The target is a ketosteroid isomerase-like protein from Micrococcales.

Target sequence: MSIRVGNWVDGYRRAWESNDPEDIRALFTDDAVYEYRPNDPEAERGIEAIVAGWLDSADSPGETTWEWHPLAEEGDVATIQGRTVYLDADGNPRATYDNLWVITFAPDGRARHFTEWYMEPGKD

Starting minibinder sequence: SIARYYEDFVERAREEVQAYPLLRQERQSLAYLRREMERLAGEIRASGDGREIESLAREARQAKEDHERLFRELVAKARAR

Modelled complex:
């Protein structure tokens, strides 16, 4: 795992817990694109749309646990796999989803493109 | 006014959605529809053309109906979890 990937993912978790607009802005370039799925028709384009969308859908502090590990990094693109668990008021799991994050870095270490590809653990 | 109607709906819907233990991505899908309604309300306020207002209002109504339907579906899904 490169230091760049670890720093960015740690920054993401800080923003996720704080919901501070400045923490969010620190992650993305001004012209960044945030997708919630591949080829997202609802992609957020530009830093102001990203901040607004983040805040309008934000998790509460303490509502989740988060674990992750890197998968690959080639050039400016990194992928990581993560798992988010949503907790009830007693701290017990009430929902889980898995992620594949695809991060395309700008030279300064911010993301210029980010896809948060999530899925609920499958049931057949 | 038409614009105020949708602005009022958006604010009430935002509060109502927060009352349920939805996942962030589910909340984001609903928030997108609320942002569409806010944009359309702004365009309605800025318009002086009755035909344009009627067209914008039809789009806003569709977004509201989509939000209402999706919200019911997501609440049902959350209860099944």
């Amino acid at each position: 795992m490169s230091i760049r990937v670890g720093n960015w993912v740690d920054g993401y978790r800080r923003a996720w817990e704080s919901n501070d607009p400045e923490d969010i802005r620190a992650l993305f370039t001004d012209d960044a694109v945030y997708e919630y799925r591949p080829n997202d028709p609802e992609a957020e384009r530009g830093i102001e749309a990203i901040v607004a969308g983040w805040l309008d859908s934000a998790d509460s502090p303490g509502e989740t646990t988060w674990e992750w590990h890197p998968l690959a990094e080639e050039g400016d693109v990194a992928t990581i796999q993560g798992r988010t668990v949503y907790l009830d008021a007693d701290g017990n799991p009430r929902a889980t989803y898995d992620n594949l994050w695809v991060i395309t870095f700008a030279p300064d270490g911010r993301a210029r493109h980010f896809t948060e590809w999530y899925m609920e653990p499958g049931k057949d | 006014s038409i614009a105020r109607y949708y602005e009022d709906f958006v604010e009430r819907a935002r509060e109502e959605v927060q009352a349920y233990p939805l996942l962030r991505q589910e909340r984001q899908s609903l928030a997108y529809l609320r942002r569409e309604m806010e944009r359309l309300a702004g365009e309605i306020r800025a318009s002086g053309d009755g035909r344009e207002i009627e067209s914008l209002a039809r789009e806003a109504r569709q977004a509201k109906e989509d939000h209402e339907r999706l919200f019911r579906e997501l609440v049902a899904k959350a209860r099944a979890r």

All structures and binding outcomes here are predictions, with no measurements behind them.

## Variant 1

On this prediction, Arg24Asp, Ser29His, Ala31Arg and Lys77Asn would make binding much weaker than in the starting design, our first parent. There, binder Arg24 and Lys77 form salt bridges with target Glu116 and Glu120, respectively. The variant cannot be placed reliably, but removing these bridges and bringing aspartate toward an acidic surface are plausible costs.

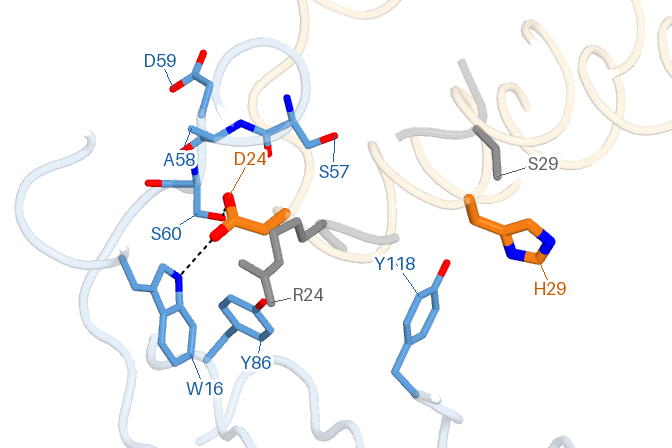
Arg24Asp and Ser29His near target Trp16, Asp59 and Tyr118, with old side chains gray, new ones orange and target residues blue. Only one of the repeated predictions is pictured each time, with dashes for its possible hydrogen bonds; the text counts only contacts that most of the models share.

## Variant 2

Owing to Gln25Lys, Arg27Glu, Tyr32Thr and Arg35Ile, the complex is predicted to weaken greatly. The parent's Arg27 and Arg35 pair with target Asp59 and Glu44, respectively. Reversing one charge and removing the other may contribute, although no dependable structure emerges to show it.

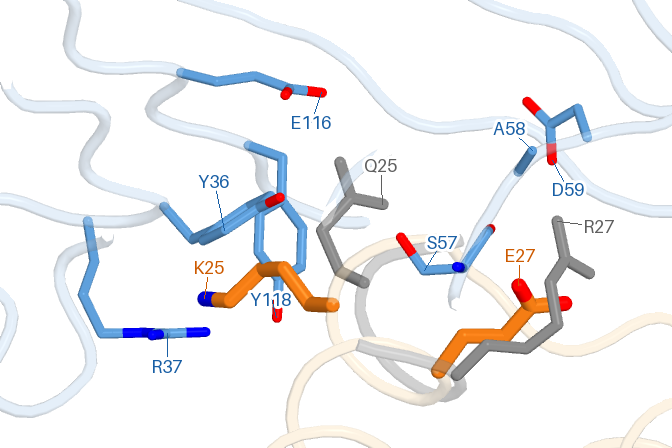
Arg27Glu and Gln25Lys, overlaid on the parent's pose, near target Asp59, Glu116 and Tyr118.

## Variant 3

Arg14Lys and Arg27Met on the binder send predicted binding far below the parent's. Lysine keeps the charge that Arg14 offers target Asp56, whereas methionine cannot reproduce Arg27's salt bridge to target Asp59. The variant's geometry is uncertain, and neither mutation can be blamed alone.

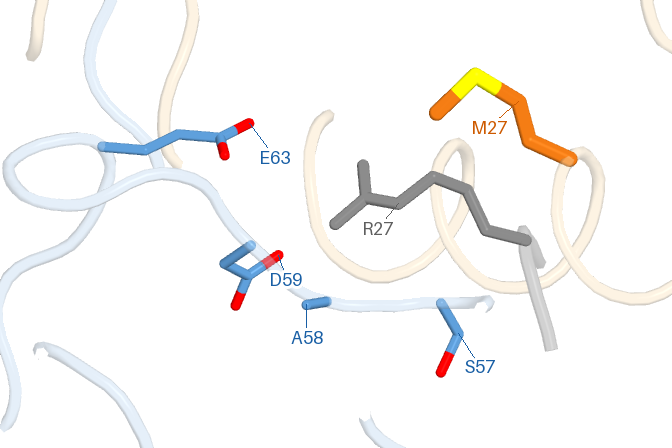
Arg27Met, overlaid on the parent's pose, near target Ser57, Ala58 and Asp59.

## Variant 4

On this prediction, Arg24Met and Gln28Arg would make binding much weaker. The parent's Arg24 hydrogen-bonds to target Tyr12, and its Gln28 rests against target Tyr36. Shifting the bulky cation one helical turn may fit poorly, but there is no trustworthy pose to check.

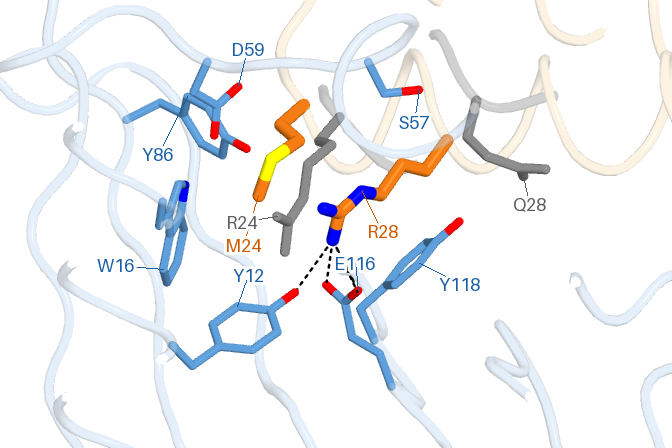
Arg24Met and Gln28Arg near target Tyr12, Glu116 and Tyr118.

## Variant 5

With Gln18Lys, Arg27Lys, Ser29Ala and Tyr32Arg, the modelled complex stays about as strong as before. Binder Lys27 keeps a hydrogen bond to the backbone of target Ala58 but lacks the bridge to Asp59. Binder Arg32 gains a bridge to target Asp40 while approaching the target's like-charged Arg37. Gains and losses may cancel, and the parent is retained.

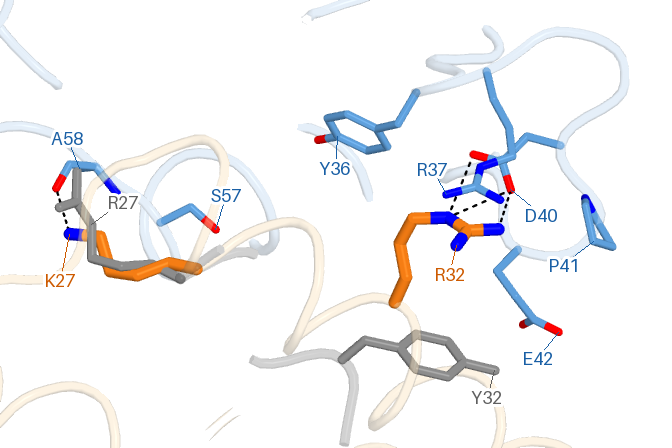
Arg27Lys and Tyr32Arg near target Arg37, Asp40 and Ala58.

## Variant 6

Pro21Tyr, Arg27His, Gln28Tyr and Arg35Tyr on the binder: predicted binding is sharply down against the parent. Rings replace the arginines that pair with target Asp59 and Glu44. Lost charge and added bulk are reasonable suspects, though the new contacts are unresolved.

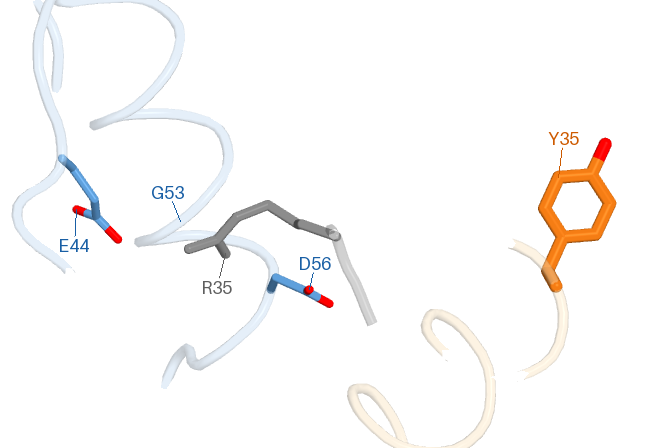
Arg35Tyr, overlaid on the parent's pose, near target Glu44, Gly53 and Asp56.

## Variant 7

On this prediction, Arg34Tyr would make binding weaker. Arg34, on the binder's second helix, forms a salt bridge with target Asp56 that neutral tyrosine cannot supply. Although the variant's placement is uncertain, this single mutation suggests that the charge pair is useful in the parent.

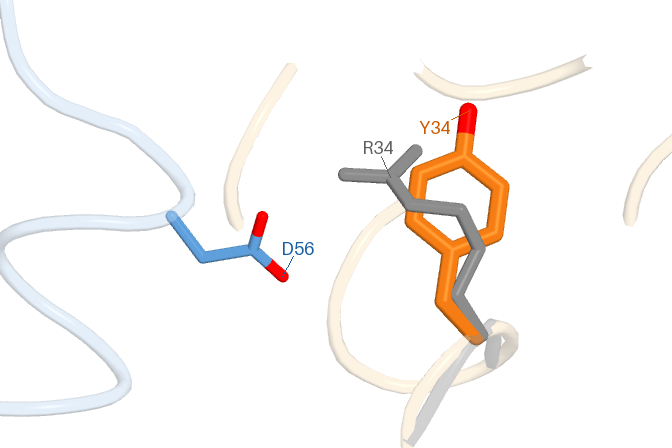
Arg34Tyr, overlaid on the parent's pose, near target Asp56.

## Variant 8

Owing to Arg27Ser and Arg35Thr, the complex is expected to weaken severely. No convincing pose is found. Two short, neutral side chains probably cannot stand in for arginines that reach target Asp59 and Glu44.

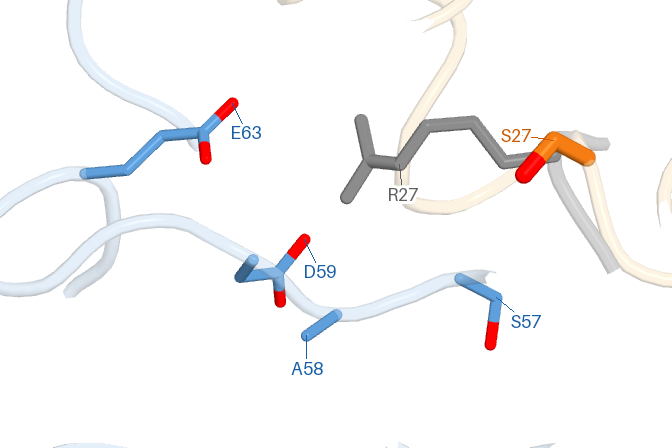
Arg27Ser, overlaid on the parent's pose, near target Ser57, Ala58 and Asp59.

## Variant 9

Pro21Ile and Arg27Lys on the binder put predicted binding far below the parent's. Binder Pro21 lies in a loop, touching target Arg94 and making a backbone hydrogen bond with it. Since variant 5 tolerates Lys27, losing proline's rigidity may be the problem. However, the accompanying mutations differ, and this variant has no reliable structure.

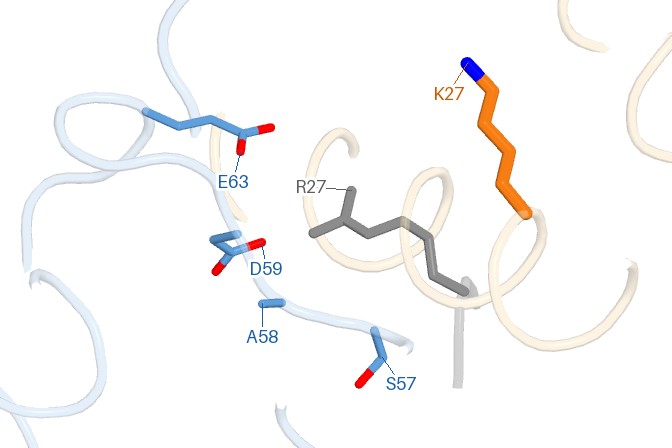
Arg27Lys, overlaid on the parent's pose, near target Ser57, Ala58 and Asp59.

## Variant 10

On this prediction, Gln25Ser and Arg35His would leave binding essentially unchanged. Binder Ser25 still touches target Tyr118 but gives up Tyr97 and a hydrogen bond to Glu116. Binder His35 trades the bridge to target Glu44 for packing against Ala52 and Asp56 and a hydrogen bond to the latter. These new contacts may compensate, and the parent stays.

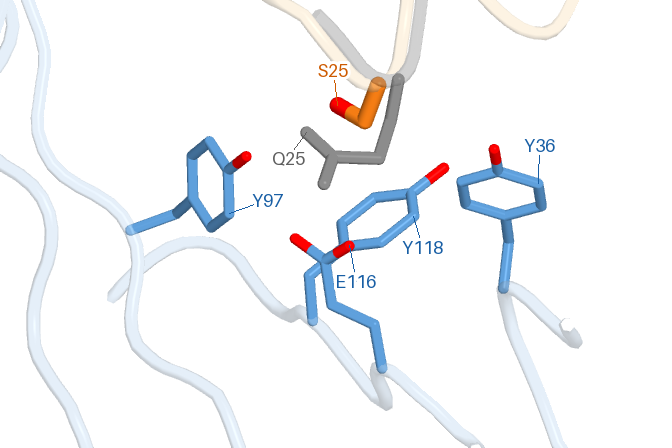
Gln25Ser near target Tyr97, Glu116 and Tyr118.

## Variant 11

Owing to Arg24Gln, the predicted complex weakens. The parent's Arg24 hydrogen-bonds to target Tyr12, lies against Ser57 and Asp59, and pairs with Glu116. Glutamine offers neither a positive charge nor much nonpolar surface, a possible explanation that its uncertain pose cannot confirm.

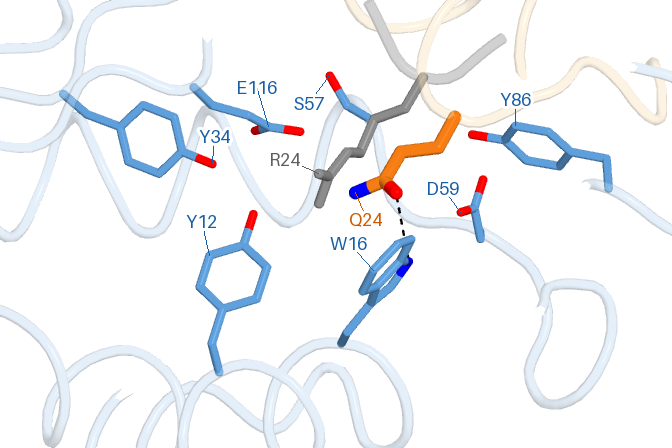
Arg24Gln near target Tyr12, Trp16 and Glu116.

## Variant 12

Arg24Val and Arg81Val on the binder: computed binding is far down against the parent. The arginines that bridge to target Glu116 and Glu120 are both removed, and no clear pose results. Short, beta-branched valine may also suit the helix at binder position 24 poorly.

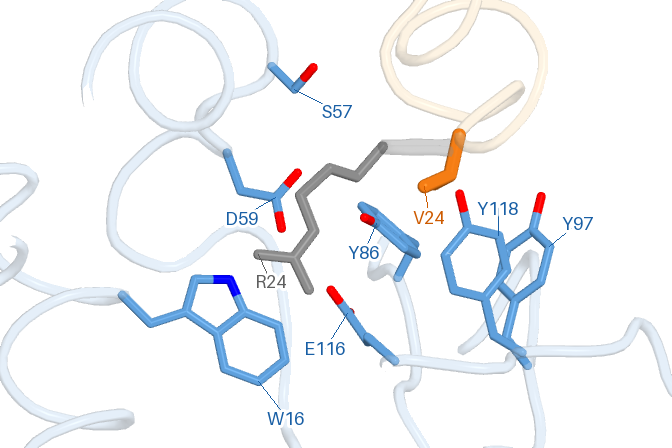
Arg24Val near target Trp16, Tyr86 and Glu116.

## Variant 13

On this prediction, Arg24Leu would make binding stronger. Leucine gives up the interactions with target Tyr12, Asp59 and Glu116, but packs against Trp16 and Ser57 and keeps the backbone hydrogen bond with Tyr86. The binder shifts, and its Gln25 now hydrogen-bonds to target Tyr86 instead of Glu116.

The contrast with glutamine suggests that nonpolar contact with tryptophan can repay a lost salt bridge. This variant becomes the parent.

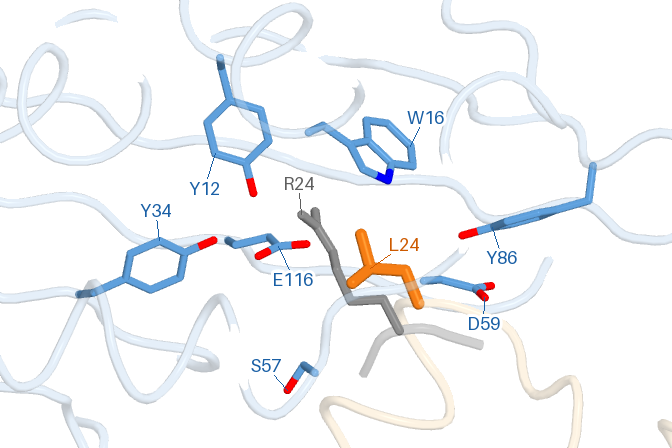
Arg24Leu near target Trp16, Ser57 and Tyr86.

## Variant 14

Owing to Leu24Arg, Gln28Met, Glu36Lys and Glu38Leu, the modelled complex strengthens greatly. Binder Arg24 returns in a different arrangement, hydrogen-bonding to target Tyr12 while packing against Trp16, Trp54 and Asp59. Arginine's long chain and flat, charged end suit such aromatic surroundings. Binder Met28 replaces a hydrogen bond to target Glu116 with packing and stays against Tyr36 and Tyr118.

Binder Lys36 removes a like-charge encounter with target Glu42, while binder Leu38 makes no lasting target contact. No single mutation can take the credit, and all four pass into the new parent.

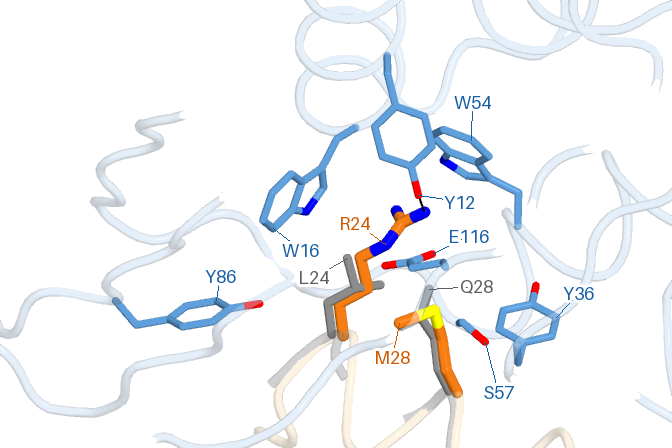
Leu24Arg and Gln28Met near target Tyr12, Trp16, Tyr36 and Trp54.

## Variant 15

Arg27Lys and Ser29Asp on the binder raise predicted binding above the parent's. In this parent, Arg27 merely rests against target Ser57; lysine also contacts Ala58 and hydrogen-bonds to its backbone. Binder Asp29 keeps a hydrogen bond to target Tyr118 and adds a salt bridge to Arg37, a positive spot on a largely acidic surface. Either mutation could explain the gain, and both are carried forward.

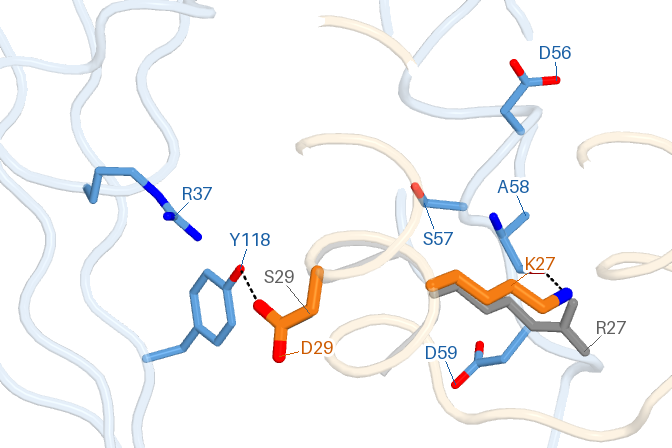
Arg27Lys and Ser29Asp near target Arg37, Ala58 and Tyr118.

## Variant 16

On this prediction, Leu23Thr, Asp29Leu, Tyr32Asn and Arg35Tyr would make binding much weaker. Binder positions 29 and 35 lose their bridges to target Arg37 and Glu44. Binder Asn32 touches only target Glu42, where tyrosine also covers Arg37, Asp40 and Pro41. Though unmutated, binder Arg24 loses target Tyr12, Trp16 and Trp54. New hydrogen bonds from Thr23 and Tyr35 to target Tyr97 and Asp56 apparently cannot compensate, so the parent stands.

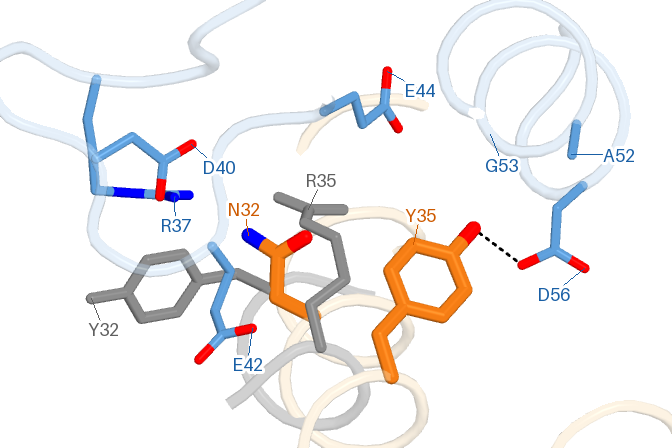
Arg35Tyr and Tyr32Asn near target Arg37, Glu42, Glu44 and Asp56.

## What the predictions favor

The best design is variant 15, predicted to bind far better than the start. It carries Arg27Lys, Gln28Met, Ser29Asp, Glu36Lys and Glu38Leu.

Final sequence: SIARYYEDFVERAREEVQAYPLLRQEKMDLAYLRRKMLRLAGEIRASGDGREIESLAREARQAKEDHERLFRELVAKARAR

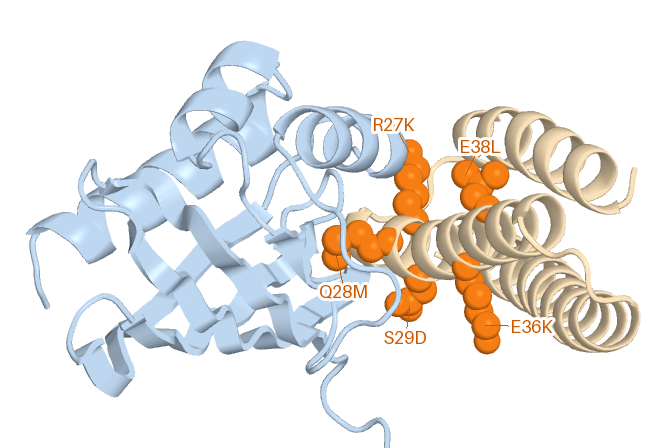
The final complex, with the target pale blue, the binder pale orange and side chains that differ from the start as orange spheres.

The binder's second helix carries most of the interface. At position 24, the predictions favor a side chain that reaches target Trp16: leucine, or arginine arranged to engage Tyr12 and Trp54 as well. The best design covers the target's tyrosines with Gln25 and Met28, and the loop from target Arg37 to Glu42 with a large side chain, Tyr32.

Around this core, the predictions favor locally matched polar groups: Lys27 toward the backbone of target Ala58, Asp29 opposite target Arg37, and positive residues at binder positions 14, 35, 36, 39 and 77 facing target acids. Most of these preferences are inferred from contacts and combined mutations, and Ser25 with His35 is tolerated in the starting design.

Arg24Gln and Arg34Tyr each weaken predicted binding alone. The predictions also disfavor combinations that put an acid at binder position 24 or 27, replace Pro21, or leave position 27 without a positive charge.